# Reading a minibinder interface, change by change

The surface this binder covers is a helical face of a response regulator from Mucilaginibacter gynuensis, where hydrophobic side chains lie beside charged ones and loops line the edge. The binder is a 67-residue miniprotein that presents a sheet to this face.

Target sequence: MCRVIVIDDNPMDHLIMRKTLERFDIFHDALFSFSGEAIIAFLEECYDEPAVLPDLIFLDLNMPFSGRAFLQHMEVLYKSLHKQPAIYILSSSIDPADKELVNAYEFVKDFLVKPVSTEALFFIESAYRSEKRLAS

Starting binder: SEEELEAKAAEALEEAKKQFGNPDPKFNGLAFFQFEVEVEDDGENVERSVYFALDEDGELLDIEVYQ

Nothing here is measured in a lab: structures are predicted, and each effect is judged from a model's rating of the interface. Every mutant is made from, and compared with, the baseline, meaning the best design so far. All changes are in the binder.

## 1. N28L, F32Y, Y51F and F52Y

Binder Asn28 touches target Phe24 and hydrogen-bonds to the Thr118 backbone. Phe32 covers target Met12, Leu15, Ile16 and Lys19, Tyr51 meets Pro11 and Met12, and Phe52 grazes Leu15. What follows from changing all four?

Result: The mutant scores below the baseline and has no reliable placement. Leucine cannot make Asn28's side-chain hydrogen bonds, which may contribute.

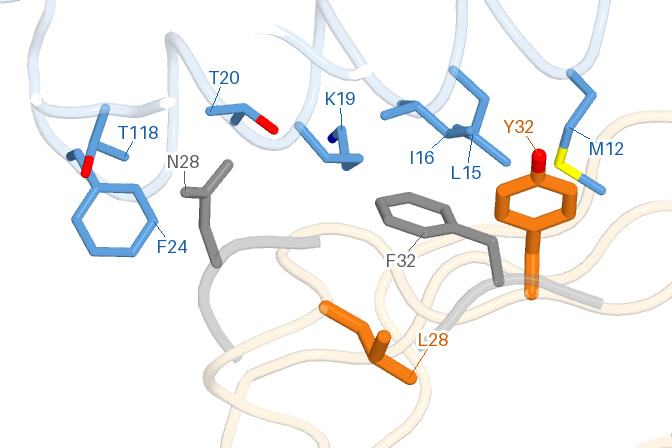
F32Y and N28L, overlaid on the baseline pose near target Ile16, Phe24 and Thr118, with old side chains gray, new ones orange and target residues blue. Each close-up shows one of several predicted models, with close polar atoms joined by dashes; the text follows the consensus of the predictions, so the two can differ.

## 2. F32L, F52Y, L61M and E64L

Binder Phe32 is central, while Phe52 and Leu61 only brush the target. Glu64 touches target Leu15 and forms a salt bridge with Arg18. How does this combination fare?

Result: The calculation disfavors it and finds no convincing pose. Losing an aromatic ring and a charge pair could both matter.

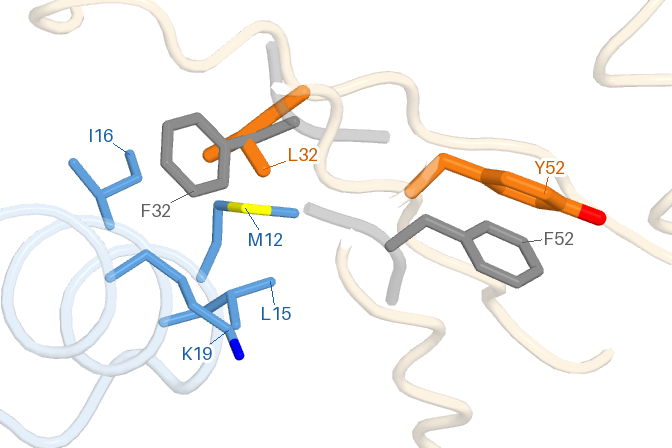
F32L and F52Y, with target Met12, Leu15, Ile16 and Lys19.

## 3. K26Q, F27H, N28E and D62E

Binder Lys26 and Phe27 rest on target Pro115, with Phe27 also touching Ile16. Asn28 sits by target Phe24 and Thr118, and Asp62 pairs with Lys19. What do these polar replacements do?

Result: Predicted affinity is higher, and this becomes the baseline. Gln26 makes no lasting contact, but His27 adds target Thr20 and a hydrogen bond to the Val116 backbone. Glu28 gains a bond to Thr118 itself. The longer Glu62 reaches target Leu15 and bridges both Arg18 and Lys19, though it nears the like-charged Glu22. The added polar bonds plausibly explain the gain, but no change can take sole credit.

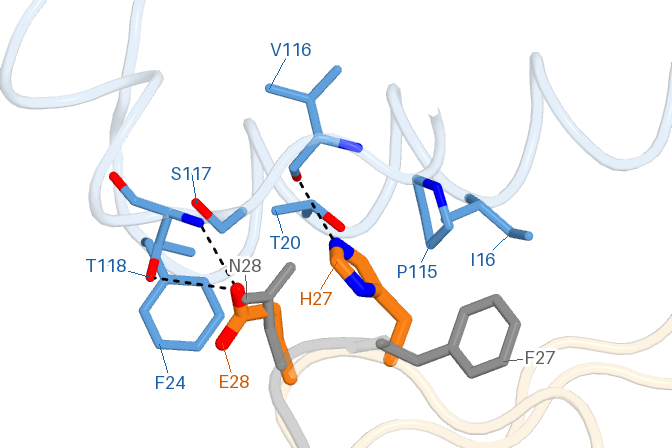
N28E and F27H, with target Ile16, Thr20, Val116 and Thr118.

## 4. I63E

Binder Ile63, on the fourth strand, has no consistent contact with the target. Does a charge here matter?

Result: The change is predicted to be beneficial and is carried forward. Glu63 also stays clear of the target, while binder Pro25 now touches target Ile16. The effect may be indirect; the contacts leave its cause uncertain.

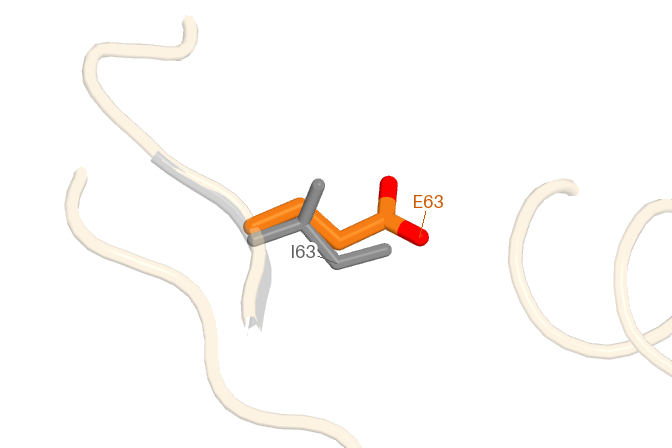
I63E, with no target residue close enough to draw.

## 5. H27Y and E56M

Binder His27 hydrogen-bonds to the target's Val116 backbone, and Glu56 pairs with target Arg23. How do tyrosine and methionine compare?

Result: Predicted affinity is far lower, with no dependable pose. Methionine cannot form the salt bridge, and tyrosine may not fit histidine's bonding geometry.

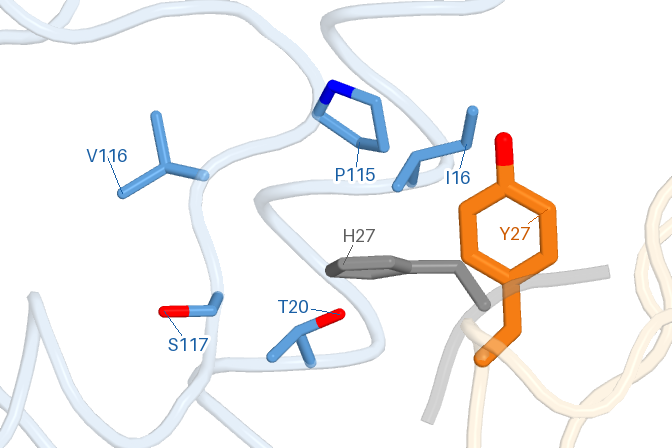
H27Y, with target Ile16, Thr20, Pro115 and Val116.

## 6. A53T

Binder Ala53, on the third strand, faces target Leu15 and Lys19. What does a slightly larger, polar side chain do?

Result: This single change is strongly disfavored, and the model cannot place the binder confidently. Threonine's branch probably crowds a spot with room for little beyond a methyl group.

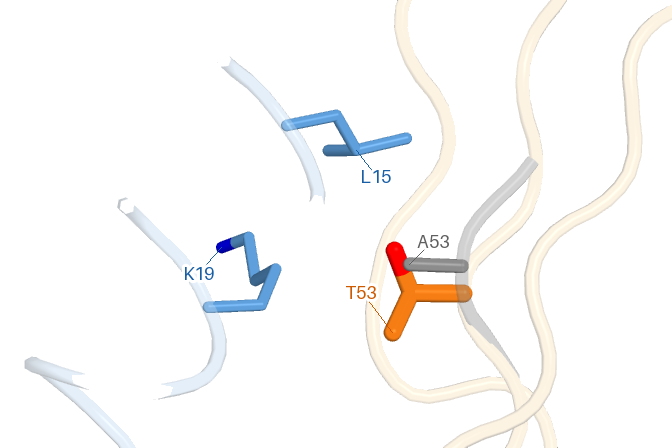
A53T, with target Leu15 and Lys19.

## 7. E62K

Binder Glu62 lies by target Arg18 and Lys19, but also near Glu22. What happens when its charge is reversed?

Result: The mutant is expected to be a much weaker binder, without a settled pose. Lysine would trade salt bridges for repulsion, which Glu22 apparently cannot offset.

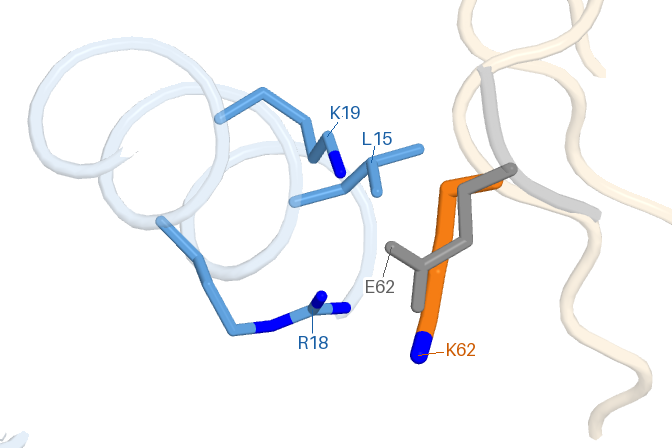
E62K, overlaid on the baseline pose beside target Leu15, Arg18 and Lys19.

## 8. S1G and P25I

Binder Ser1 makes no regular target contact, while Pro25 touches target Met12 and Ile16. What comes of glycine and isoleucine?

Result: The pair scores below the baseline. Ile25 keeps target Ile16 but loses Met12, and binder His27 leaves Thr20. Those losses alone are a doubtful explanation, since contacts can shift without harm.

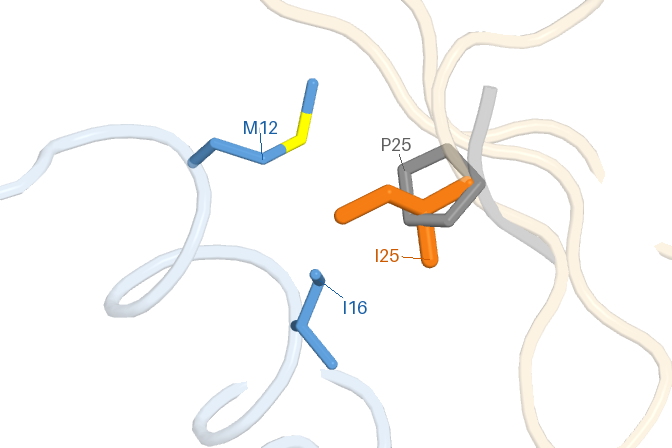
P25I, with target Met12 and Ile16.

## 9. D55W and E64D

Binder Asp55 skims target Arg23, and Glu64 pairs with Arg18. What if the first grows and the second shortens?

Result: The mutant scores far below the baseline, and its placement is uncertain. Aspartate may fall short of Arg18, or tryptophan may disturb the binder's loop.

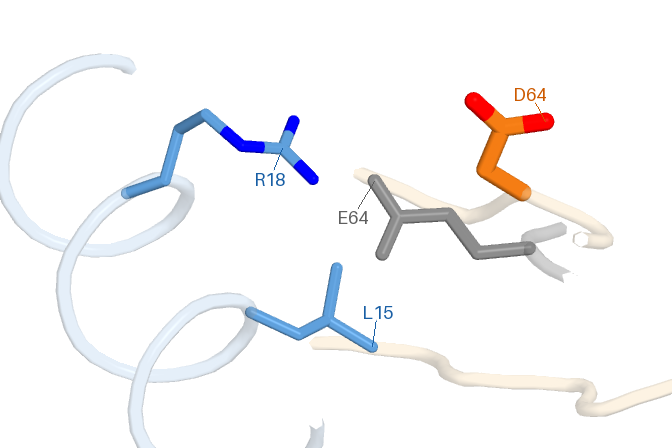
E64D, overlaid on the baseline pose beside target Leu15 and Arg18.

## 10. F33M and E62Q

Binder Phe33 grazes target Met12, and Glu62 bridges Arg18 and Lys19. How do methionine and a neutral amide serve?

Result: Predicted affinity is lower. Met33 still only grazes the target. Gln62 keeps its packing and hydrogen-bonds to target Lys19, but the salt bridges are gone, suggesting that charge matters here as well as shape.

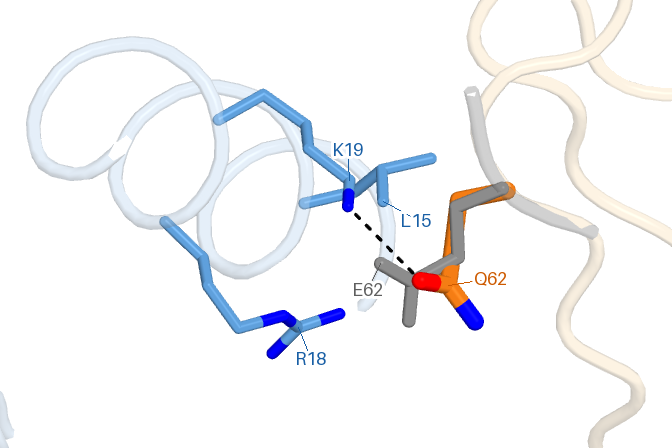
E62Q, with target Leu15, Arg18 and Lys19.

## 11. L30V

Binder Leu30 lies against target Lys19 and Arg23, whose long side chains offer hydrocarbon surface. What does removing one carbon do?

Result: The change is predicted to be deleterious. Val30 reaches only Arg23, and binder His27 loses target Thr20. Valine's shorter, more rigid shape may fill this space less well.

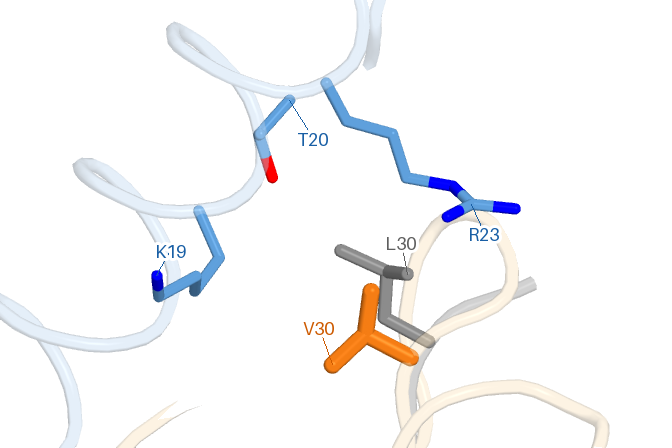
L30V, with target Lys19, Thr20 and Arg23.

## 12. P25V and F32Y

Binder Pro25 touches target Met12 and Ile16, which Phe32 also covers along with Leu15 and Lys19. What do valine and an added hydroxyl bring?

Result: The calculation favors the pair, and both enter the baseline. Tyr32 keeps the ring's partners, while Val25 touches only Ile16. Binder His27 loses target Thr20, and Leu30 loses Lys19, so the contacts do not explain the gain. F32Y also appears in mutant 1, a reminder that a group's outcome says little about each member.

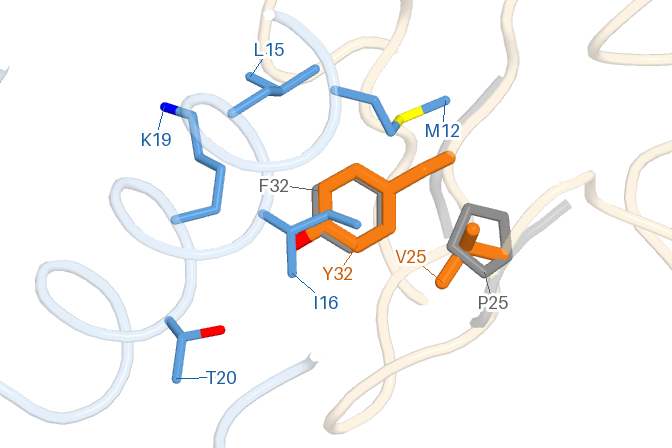
F32Y and P25V, with target Met12, Leu15, Ile16 and Lys19.

## 13. A53M and E56D

Binder Ala53 touches target Leu15, and Glu56 pairs with Arg23. What follows from lengthening one and shortening the other?

Result: A much weaker binder is expected. Met53 meets target Lys19 instead of Leu15, binder Tyr32 loses Lys19, and Asp56 no longer reaches Arg23. Crowding at position 53 would agree with A53T, though the lost bridge may share responsibility.

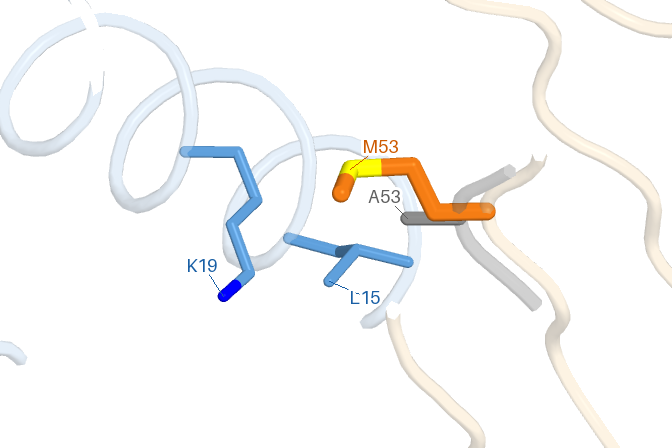
A53M, with target Leu15 and Lys19.

## 14. V25A, Y51F, E64D and Y66L

Binder Val25 touches target Ile16, and Glu64 pairs with Arg18. Tyr51 and Tyr66 flank target Pro11, also reaching Met12 and Phe34 respectively. What happens when all four shrink?

Result: The mutant is heavily disfavored, and no trustworthy pose emerges. Reduced packing and a shorter acid are both plausible causes.

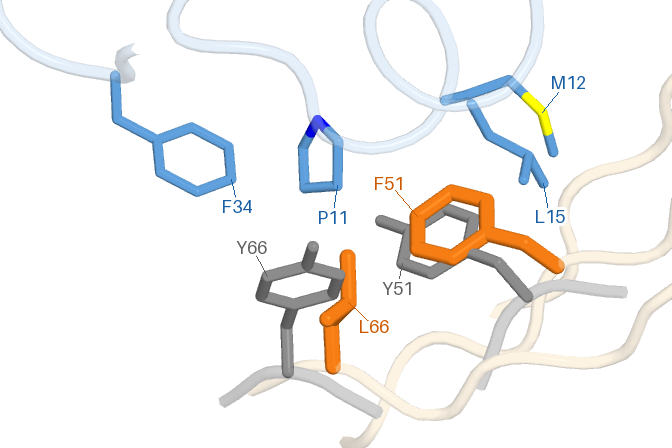
Y51F and Y66L, with target Pro11, Met12 and Phe34.

## 15. E28N and Y32F

Binder Glu28 hydrogen-bonds to target Thr118, and Tyr32 covers the central hydrophobic patch. How do the starting residues perform now?

Result: Predicted affinity is lower. Phe32 keeps the same partners, whereas Asn28 retains target Phe24 but loses Thr118. That points toward position 28, without excluding a role for the tyrosine hydroxyl.

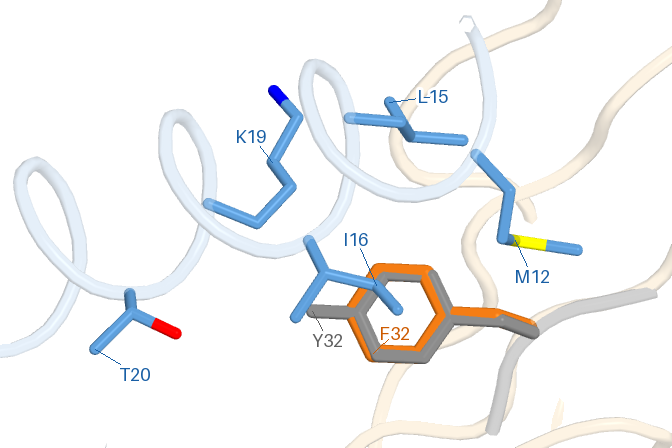
Y32F, with target Met12, Leu15, Ile16 and Lys19.

## 16. L30F, Y32W, F52E and E56P

Binder Leu30 and Glu56 both meet target Arg23, Tyr32 spans the central patch, and Phe52 brushes Leu15. What do larger rings, an acid and a proline do together?

Result: The mutant scores far below the baseline. Phe30 and Trp32 keep their partners, but Glu52 and Pro56 make no lasting contact. Target Leu15 shifts from binder Ala53 and Glu62 to Tyr51 and Glu64, and Glu62 loses its Arg18 bridge. The missing charge pairs may outweigh any extra packing.

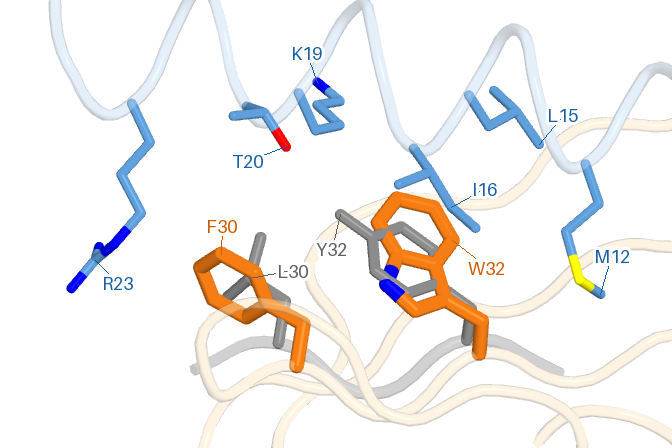
Y32W and L30F, with target Leu15, Ile16, Lys19 and Arg23.

## 17. E2L and R48Y

Neither Glu2, in the binder's helix, nor Arg48, on its third strand, holds a target contact. Does replacing these charges matter?

Result: The mutant scores above the baseline and replaces it. Neither new residue engages the target, so contacts offer no explanation; an effect on the binder's own fold is possible.

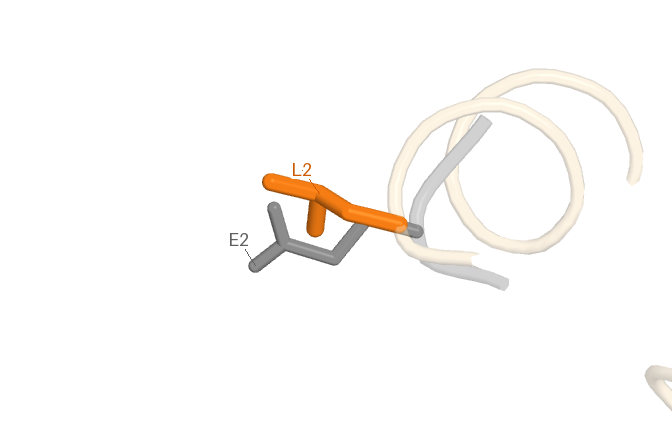
E2L, with no target residue within drawing range.

## 18. E38D and F52L

Binder Glu38 has no regular target partner, and Phe52 skims target Leu15. What do smaller relatives do?

Result: The pair is predicted to be roughly neutral and is not kept. Asp38 stays clear and Leu52 still skims Leu15, suggesting some tolerance at these positions.

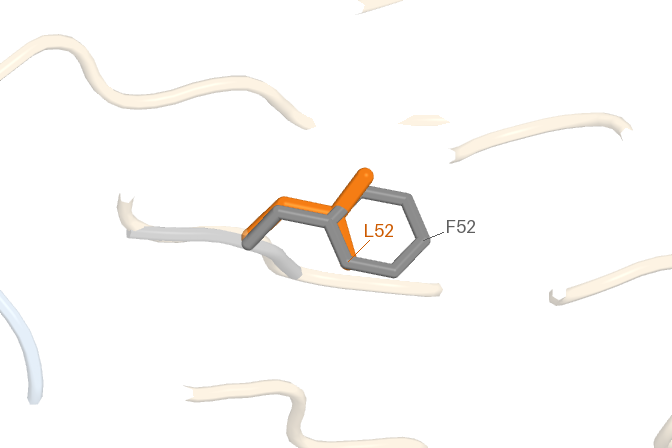
F52L, with no target residue near enough to show.

## 19. E28D and E62F

Binder Glu28 bonds to target Thr118, and Glu62 to Arg18 and Lys19. How do a shorter acid and an aromatic ring compare?

Result: Predicted affinity is far lower. Asp28 keeps target Phe24 and gains a backbone hydrogen bond to Arg23, but loses Thr118. Phe62 packs against Leu15 and Lys19 without salt bridges. Binder Tyr32 also loses Lys19, and Ala53 loses Leu15. Both glutamates seem to supply bonds that these replacements cannot.

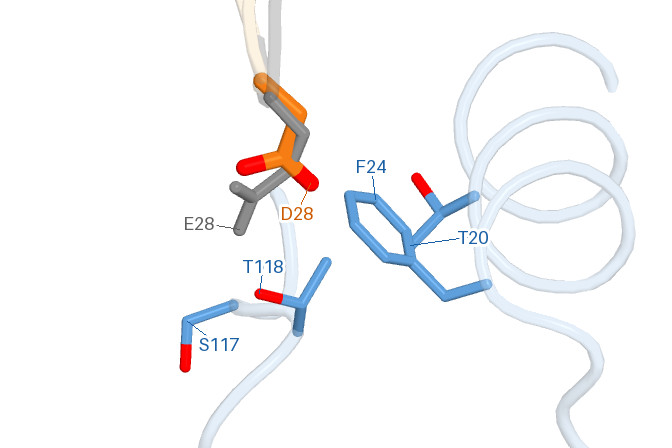
E28D, with target Thr20, Phe24, Ser117 and Thr118.

## What this target wants

The best design is mutant 17, which carries E2L, P25V, K26Q, F27H, N28E, F32Y, R48Y, D62E and I63E. It scores far above the starting design, with a confidently predicted interface.

Final binder: SLEELEAKAAEALEEAKKQFGNPDVQHEGLAYFQFEVEVEDDGENVEYSVYFALDEDGELLEEEVYQ

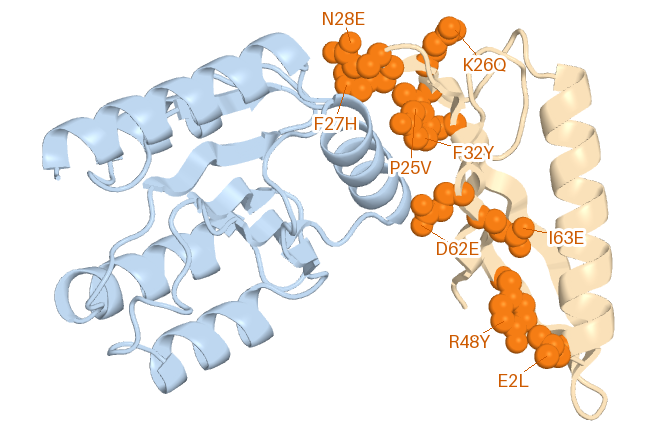
The final complex, with the target pale blue, the binder pale orange and side chains that differ from the start as orange spheres.

At the center, the predictions favor an aromatic ring at binder position 32 over target Met12, Leu15, Ile16 and Lys19, with a small alanine at 53 and leucine rather than valine at 30. Binder Val25 adds packing on target Ile16, and Tyr51 and Tyr66 cover the Pro11 end.

Around this core, they favor glutamates: binder Glu62 for target Arg18 and Lys19, Glu64 for Arg18, and Glu56 for Arg23. Binder His27 and Glu28 hold the other edge through hydrogen bonds to target Val116 and Thr118.

The calculations argue against enlarging position 53 or placing a positive charge at 62. Shortening or neutralizing the interface glutamates also looks costly, although those changes are only tested in combinations.